Mutating a minibinder against a Knr4/Smi1-like protein

The target is a Knr4/Smi1-like domain-containing protein from Bacilli.

Target sequence: MEERVYYFKSLERPISNLELSEIEKKINVILPEDYKEFLLKVNVGIPKEQYLSFFIDDLNEEVILGTMLGISENKNFSLTDWNSEYQIELPYDSFVFGTEYGGGLFVMIVSGEDRGIYFWDHTFIFDQSSVDSNVYFLADNFTNFIENLYISEP

Starting binder sequence: EELDLEKVFGKLGYIRKNKYKLDPDDVEEFLDDLEERLDDYEDDVEDNKDDEDEDDKEEILRDLKQVKHLLKIAQIFVVMVRDYRERRRRR

Folding the sequences together gives this model.
Amino acid sequence: MEERVYYFKSLERPISNLELSEIEKKINVILPEDYKEFLLKVNVGIPKEQYLSFFIDDLNEEVILGTMLGISENKNFSLTDWNSEYQIELPYDSFVFGTEYGGGLFVMIVSGEDRGIYFWDHTFIFDQSSVDSNVYFLADNFTNFIENLYISEP
Amino acid sequence: EELDLEKVFGKLGYIRKNKYKLDPDDVEEFLDDLEERLDDYEDDVEDNKDDEDEDDKEEILRDLKQVKHLLKIAQIFVVMVRDYRERRRRR
């Protein structure tokens, strides 16, 4: 994970452990330790030089990371604002932690049988929002997700 | 004021596909105006008590949520494009 952190430019100031605890209360989730470590180092992050991609085996396609969410006055980069918007649609004990270039969302389920990192394809065209779930498993944990990101060309 | 949400969805898709070719200042101005217009339209839909069909109202509000989601993604692109162009100009 340390080597992949250098792929990100931080858009916000560093945050404290107190601020992390406040996020956990607001989104009602206990954050995994590896994800908290990333938040303390990066907070809000975008790719530095290149596009960062994740290959989704179940789709045989790649998706492109947009932004890693954090603490920000800009609602578009804010963990709490995004999760407030999507709380009712999310599985129990989960939260949105990042955005995808095409409009999808990166979601973490932190407990239970379905624990893991997922991509939620939220780029429905009109009148297709009633189709089956567009949720794809990516990784067992945040560290594995980050380590499987790779630099791509647009 | 009524918005054609299908047209708005199409315009946001065009911005997403062409973000590095567009002027980020022009895009930001458009997105800010659109956000205000979407909020006004949402208020109009929510305030219409004479609407007989709550299912139609719920469908419009659901479509508005989807369009607002894509608006937020497009606003993020403005930040990314500005950062990308600043770095390239300094090389």

All structures and changes in binding described here are computed predictions, not laboratory measurements.

The first mutant combines E6V in the binder's first helix with E59G and I73H in its third. Its predicted binding is weaker than that of the starting design, the current lead. The mutations remove two negative charges, introduce a glycine that tends to destabilize helices, and make a hydrophobic position polar. Neither design settles into a reliable pose on the target, so contacts cannot explain the difference.

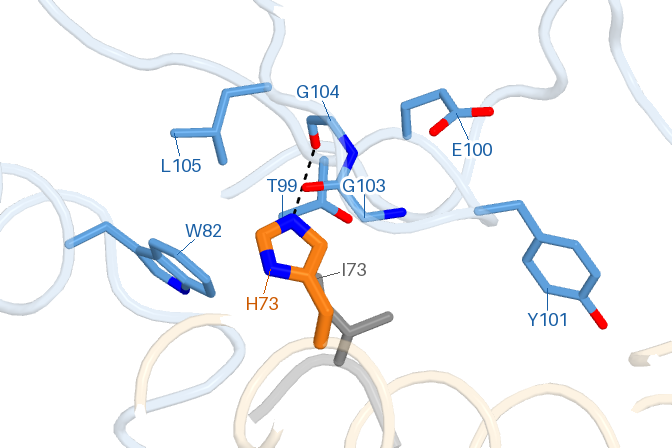
I73H near target Trp82, Thr99 and Tyr101, with the old side chain in gray, the new one in orange and target residues in blue. These views use one predicted model apiece and draw its polar contacts as dashes; some don't hold up in repeat predictions, and the text doesn't count them.

With E59L and K72E, both in the third helix, affinity is expected to fall below that of the current lead. One mutation replaces an acid with a hydrophobic side chain, and the other turns a positive charge negative. The binder's placement remains uncertain, and no particular interaction can be blamed.

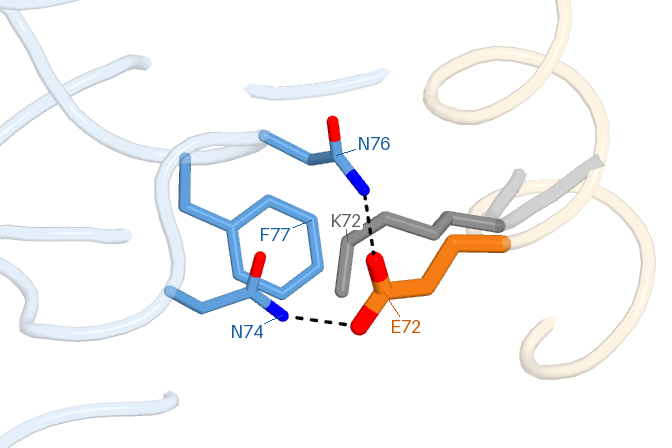
K72E near target Asn74, Asn76 and Phe77, with the old binder laid onto the new pose.

The L5K/K65L mutant is judged a worse binder than the current lead in the prediction. It adds a charge to the first helix and removes one from the third. Again there is no dependable pose from which to read a cause, and the starting design is kept.

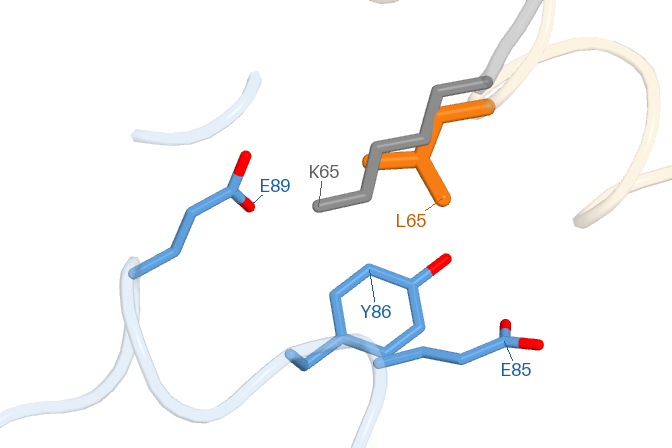
K65L near target Glu85, Tyr86 and Glu89.

For K17R, L70A and F77Y together, the predicted outcome is essentially no change in affinity. The mutant keeps a positive charge in the first helix, while shortening a leucine and adding a hydroxyl to an aromatic ring in the third. With its position on the target still unresolved, it says little about these sites and is set aside.

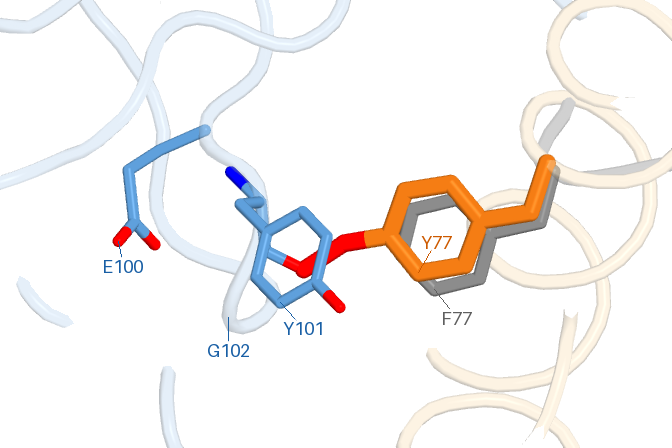
F77Y near target Glu100, Tyr101 and Gly102.

The single mutant K72R is predicted to be a far better binder than the current lead. A well-defined complex now appears. From the third helix, binder Arg72 forms a salt bridge with target Asp81, hydrogen bonds to target Asn76 and the backbone of Lys75, and packs against Asn76 and Trp82. Lysine carries the same charge, so the advantage probably lies in arginine's flat guanidinium group, which can donate hydrogen bonds in several directions while resting against an aromatic ring. This mutant becomes the current lead.

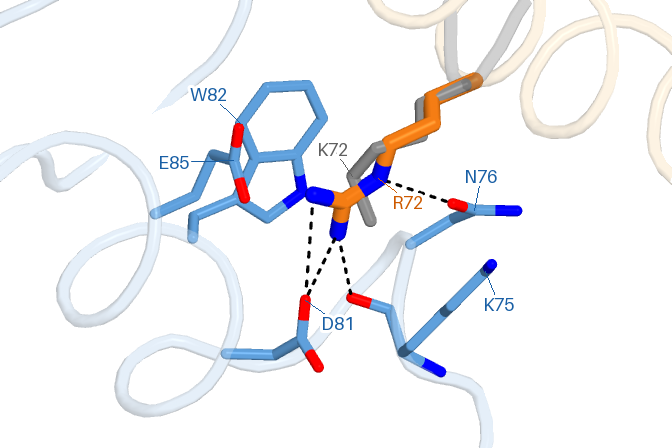
K72R among target Lys75, Asn76, Asp81, Trp82 and Glu85.

Modelled binding strength for E6R/G13F, a pair of mutations in the first helix, is lower than for the current lead. Neither original residue holds a steady contact with the target. The new Arg6 only grazes target Phe126, and Phe13 finds no lasting partner. Elsewhere, binder Phe9 gains packing on target Phe126 and binder Arg16 bonds to the backbone of target Gly102, but binder His69 loses its packing on target Gly103 and its hydrogen bond to His122. The contacts lost may be worth more than those gained.

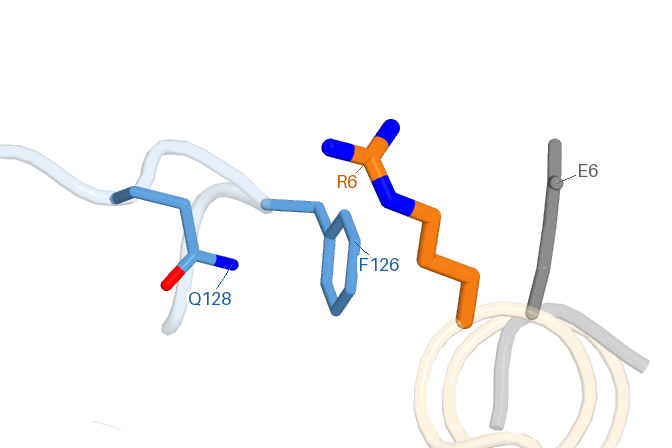
E6R near target Phe126 and Gln128.

When Y20L, R72A and R87I are combined, affinity is expected to drop sharply, and the pose is no longer reliable. In the current lead, binder Tyr20 only brushes target Tyr51, while binder Arg87 packs on target Lys48 and hydrogen bonds to its backbone. Isoleucine cannot make that side-chain bond, and alanine can replace none of the polar interactions of Arg72. Given the effect of K72R alone, R72A is the likeliest cause, although the other two mutations may contribute.

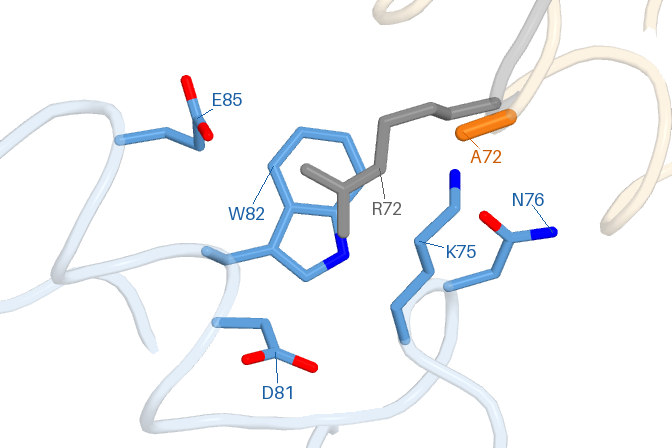
R72A among target Lys75, Asn76, Asp81, Trp82 and Glu85.

The K65R/M80I/R88K mutant, altered only in the third helix, is predicted to bind better than the current lead. Binder Lys65 makes a salt bridge with target Glu89. Arg65 keeps it, adds another with Glu85, bonds to the backbone of Glu85 and packs on Tyr86, so its broader charged group appears to suit this acidic stretch of target helix. Binder Ile80 retains the methionine's contact with target Ile46 and also reaches Gly66, where the lack of a side chain may leave room for a branched neighbor.

Position 88 has no steady contact in either form, while binder Phe9 and Gln66 gain packing on target Phe124, and Phe9 on Phe126 as well. The credit cannot be divided among the mutations, and all three pass into the new lead.

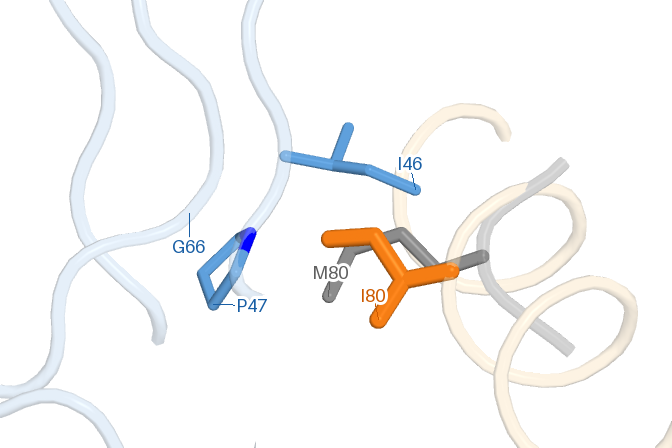
M80I beside target Ile46, Pro47 and Gly66.

For L5F with I80T, the predicted outcome is a loss of affinity. Binder Leu5 makes only a glancing contact with target Phe126, and Phe5 holds none. Thr80 still touches target Ile46 but no longer Gly66. Threonine is branched like isoleucine but smaller and more polar, so it may fill this hydrophobic site less well. Binder Phe9 and Val79 also lose their packing on target Phe124 and Leu11, respectively, and neither mutation can be blamed alone.

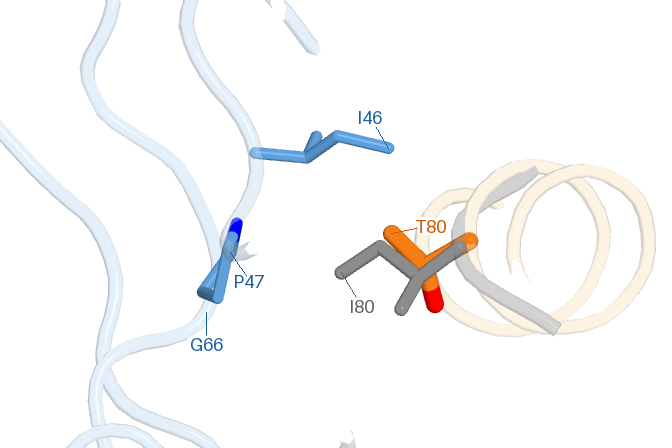
I80T beside target Ile46, Pro47 and Gly66.

The R16K/Y20R/D63F mutant is expected to be a worse binder than the current lead. Binder Lys16 preserves the arginine's contacts with target Tyr101 and adds packing and a hydrogen bond at Gly102. Binder Arg20 gives up the tyrosine's packing on target Gln50 to contact Pro154, and Phe63 packs on target Phe126, which the aspartate only skims.

Other contacts shift too. Binder Lys19 and Tyr84 gain packing on target Tyr51 and Glu49, but binder Phe9 and Gln66 leave target Phe124, binder Val79 leaves target Leu11, and binder Arg72 comes close to the like charge of target Lys75. These costs may outweigh the additions, though the contacts give no clear answer.

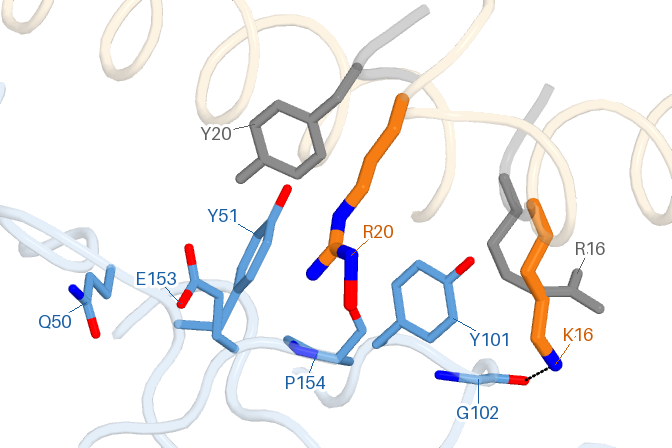
R16K and Y20R near target Gln50, Tyr51, Tyr101, Gly102 and Pro154.

Computed binding strength for L5F/Y20Q/I73S is far below that of the current lead, and the binder loses its defined placement. In the lead, binder Ile73 packs against target Trp82, Thr99 and Gly103, a surface that a small, polar serine would cover poorly. Gln20 also removes the ring that rests on target Gln50, whereas position 5 has little contact to lose. Weakened hydrophobic packing is a plausible cause, but the mutant does not separate the three effects.

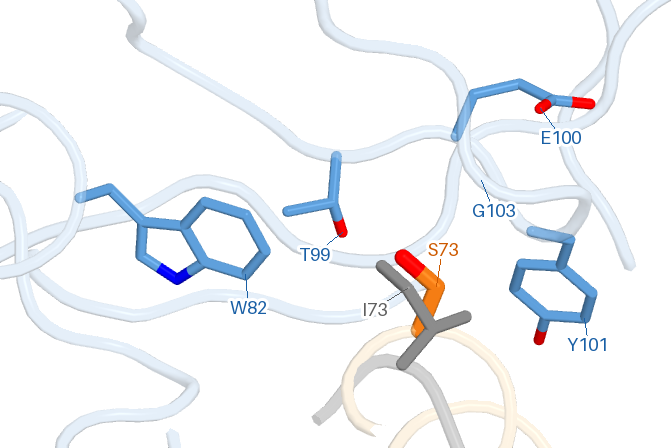
I73S among target Trp82, Thr99, Glu100, Tyr101 and Gly103.

With H69E and L70V, affinity is expected to decrease greatly, and again no trustworthy pose remains. Binder His69 packs among target Trp82, Tyr86, Gly103 and Leu105, and hydrogen bonds to Tyr86 and the backbone of Gly103. Glutamate would put a negative charge in this largely nonpolar pocket and could not normally donate a hydrogen bond. Binder Leu70 lies only at the fringe of target Gly102, Gly103 and Phe124, which makes H69E the stronger suspect.

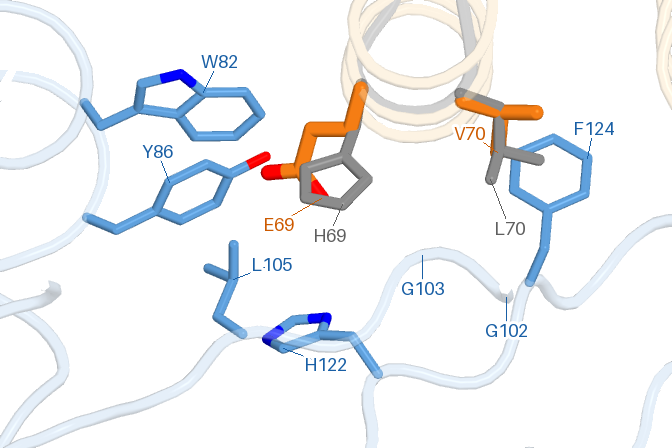
H69E and L70V near target Trp82, Tyr86, Gly103, Leu105 and His122, with the mutant laid onto the earlier design's pose.

The D63Y/H69Y/I73M mutant is judged far worse than the current lead in predicted binding. Much of the packing survives. Binder Met73 touches the same target residues as the isoleucine, and Tyr69 keeps the histidine's neighbors and its bond to Gly103 while also packing on target His122. However, the hydrogen bond to target Tyr86 disappears, suggesting that the larger ring fits less precisely. Binder Tyr63 makes no steady contact, Val79 leaves target Leu11, and Arg87 approaches the positive charge of target Lys9. These changes only partly account for so large a loss.

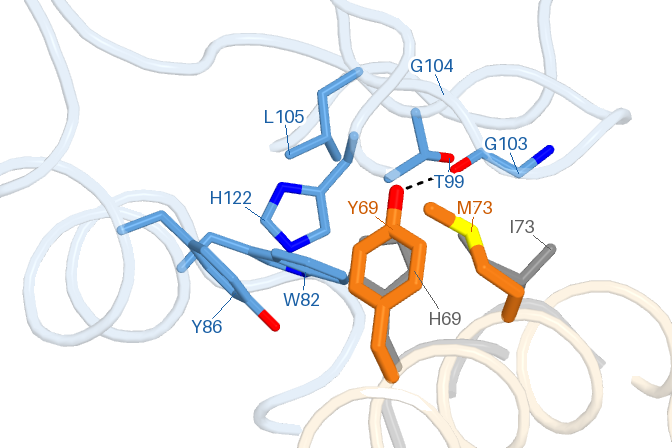
H69Y and I73M among target Trp82, Tyr86, Thr99, Gly103, Leu105 and His122.

For D63N alone, the predicted outcome is about the same affinity as the current lead. Removing the charge from this third-helix position lets binder Asn63 pack on target Phe126, and binder His69 picks up a contact with target Phe124. Neither brings an evident benefit, which suggests that this edge of the site contributes little. The mutation is not retained.

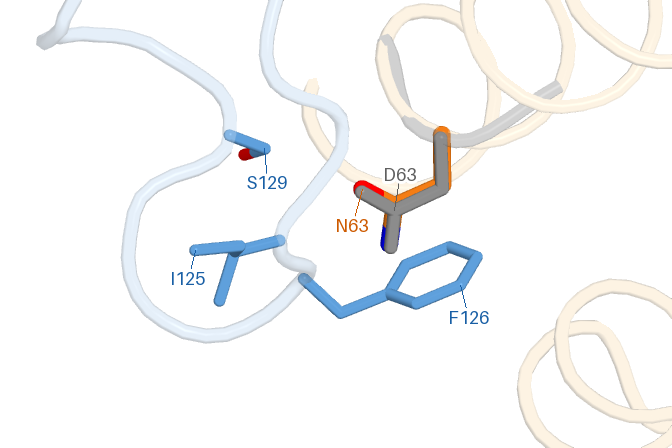
D63N near target Ile125, Phe126 and Ser129.

The Y20W/F77L mutant is predicted to be a better binder than the current lead. Binder Trp20 keeps the tyrosine's packing on target Gln50 and adds a hydrogen bond to Tyr51. Its indole offers both a broad face and a hydrogen bond donor, which may suit this polar, aromatic loop. Binder Leu77 packs on target Tyr101 as the phenylalanine does, so a ring seems unnecessary there. Binder Tyr84 gains packing on target Glu49, while Phe9 and Val79 lose theirs on target Phe126 and Leu11. The new hydrogen bond is a reasonable explanation, but neither mutation is tested alone. Both are carried forward in the new lead.

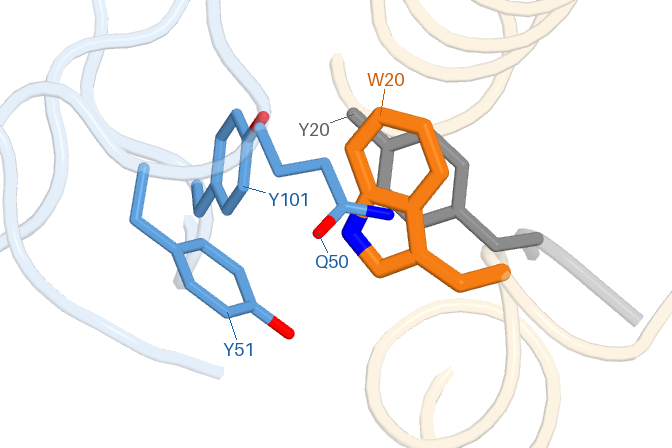
Y20W beside target Gln50, Tyr51 and Tyr101.

Modelled binding strength for F9M is roughly level with that of the current lead. In this background, Phe9 of the binder's first helix has no steady target contact, whereas the flexible methionine reaches target Phe126. As with D63N, touching that ring appears to be worth little, and the lead is unchanged.

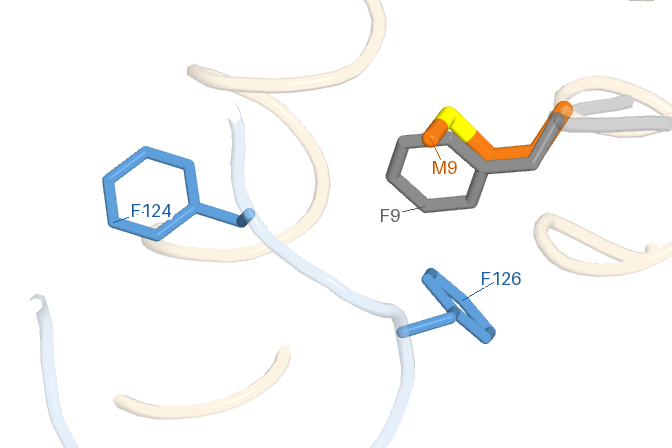
F9M near target Phe124 and Phe126.

With L70M, affinity is expected to stay about where it is. Binder Leu70 sits just within reach of target Gly102 and Gly103, and the longer methionine packs on Gly103. Exchanging one hydrophobic side chain for another of similar volume probably changes too little to matter, so leucine stays.

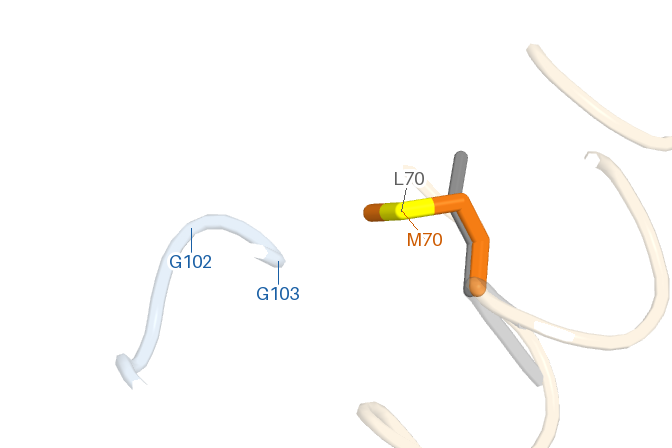
L70M near target Gly102 and Gly103.

The best design overall carries Y20W, K65R, K72R, F77L, M80I and R88K. It has a confidently modelled interface and is predicted to bind far better than the starting design.

Final binder sequence: EELDLEKVFGKLGYIRKNKWKLDPDDVEEFLDDLEERLDDYEDDVEDNKDDEDEDDKEEILRDLRQVKHLLRIAQILVVIVRDYRERKRRR

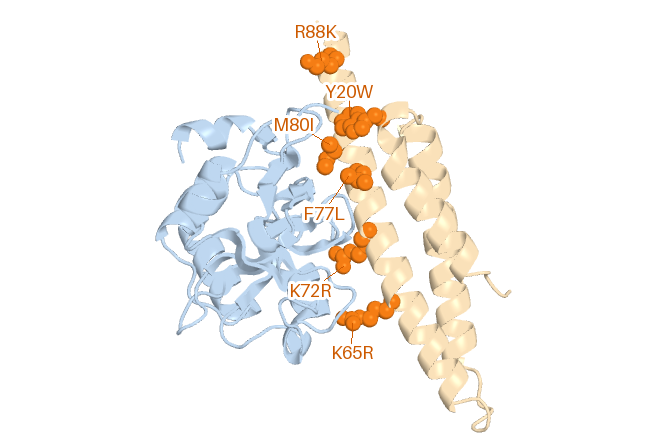
The whole final complex, with the target in pale blue, the binder in pale orange and the side chains that differ from the start as orange spheres.

The predictions favor a binder that lays its third helix across the target, anchored by arginine at position 72 against target Lys75, Asn76, Asp81 and Trp82. This is the only gain traced to a single mutation, and lysine does not substitute. On less direct evidence, they favor arginine at 65 opposite target Glu85 and Glu89, and histidine at 69, which fits between target Trp82, Tyr86 and Leu105 while hydrogen bonding to Tyr86, Gly103 and His122.

Further along the helix, the preferred side chains are aliphatic: isoleucine at 73 and 76 over the target surface around Thr99, leucine at 77 against target Tyr101, and isoleucine at 80 against target Ile46 and Gly66. From the first helix, tryptophan at 20 suits target Gln50 and Tyr51. The final model also has salt bridges from binder Glu35 to target Lys75 and from binder Asp83 to target Lys9, and a hydrogen bond from binder Arg87 to the backbone of target Lys48, though their individual value is untested.

The predictions argue against replacing Arg72 or His69, putting small polar residues at 73 or 80, and removing the aromatic ring at 20, with the caution that the unfavorable mutants all carry several mutations. Extra packing at positions 9, 63 and 70, toward target Phe126 or Gly103, brings no predicted gain on its own.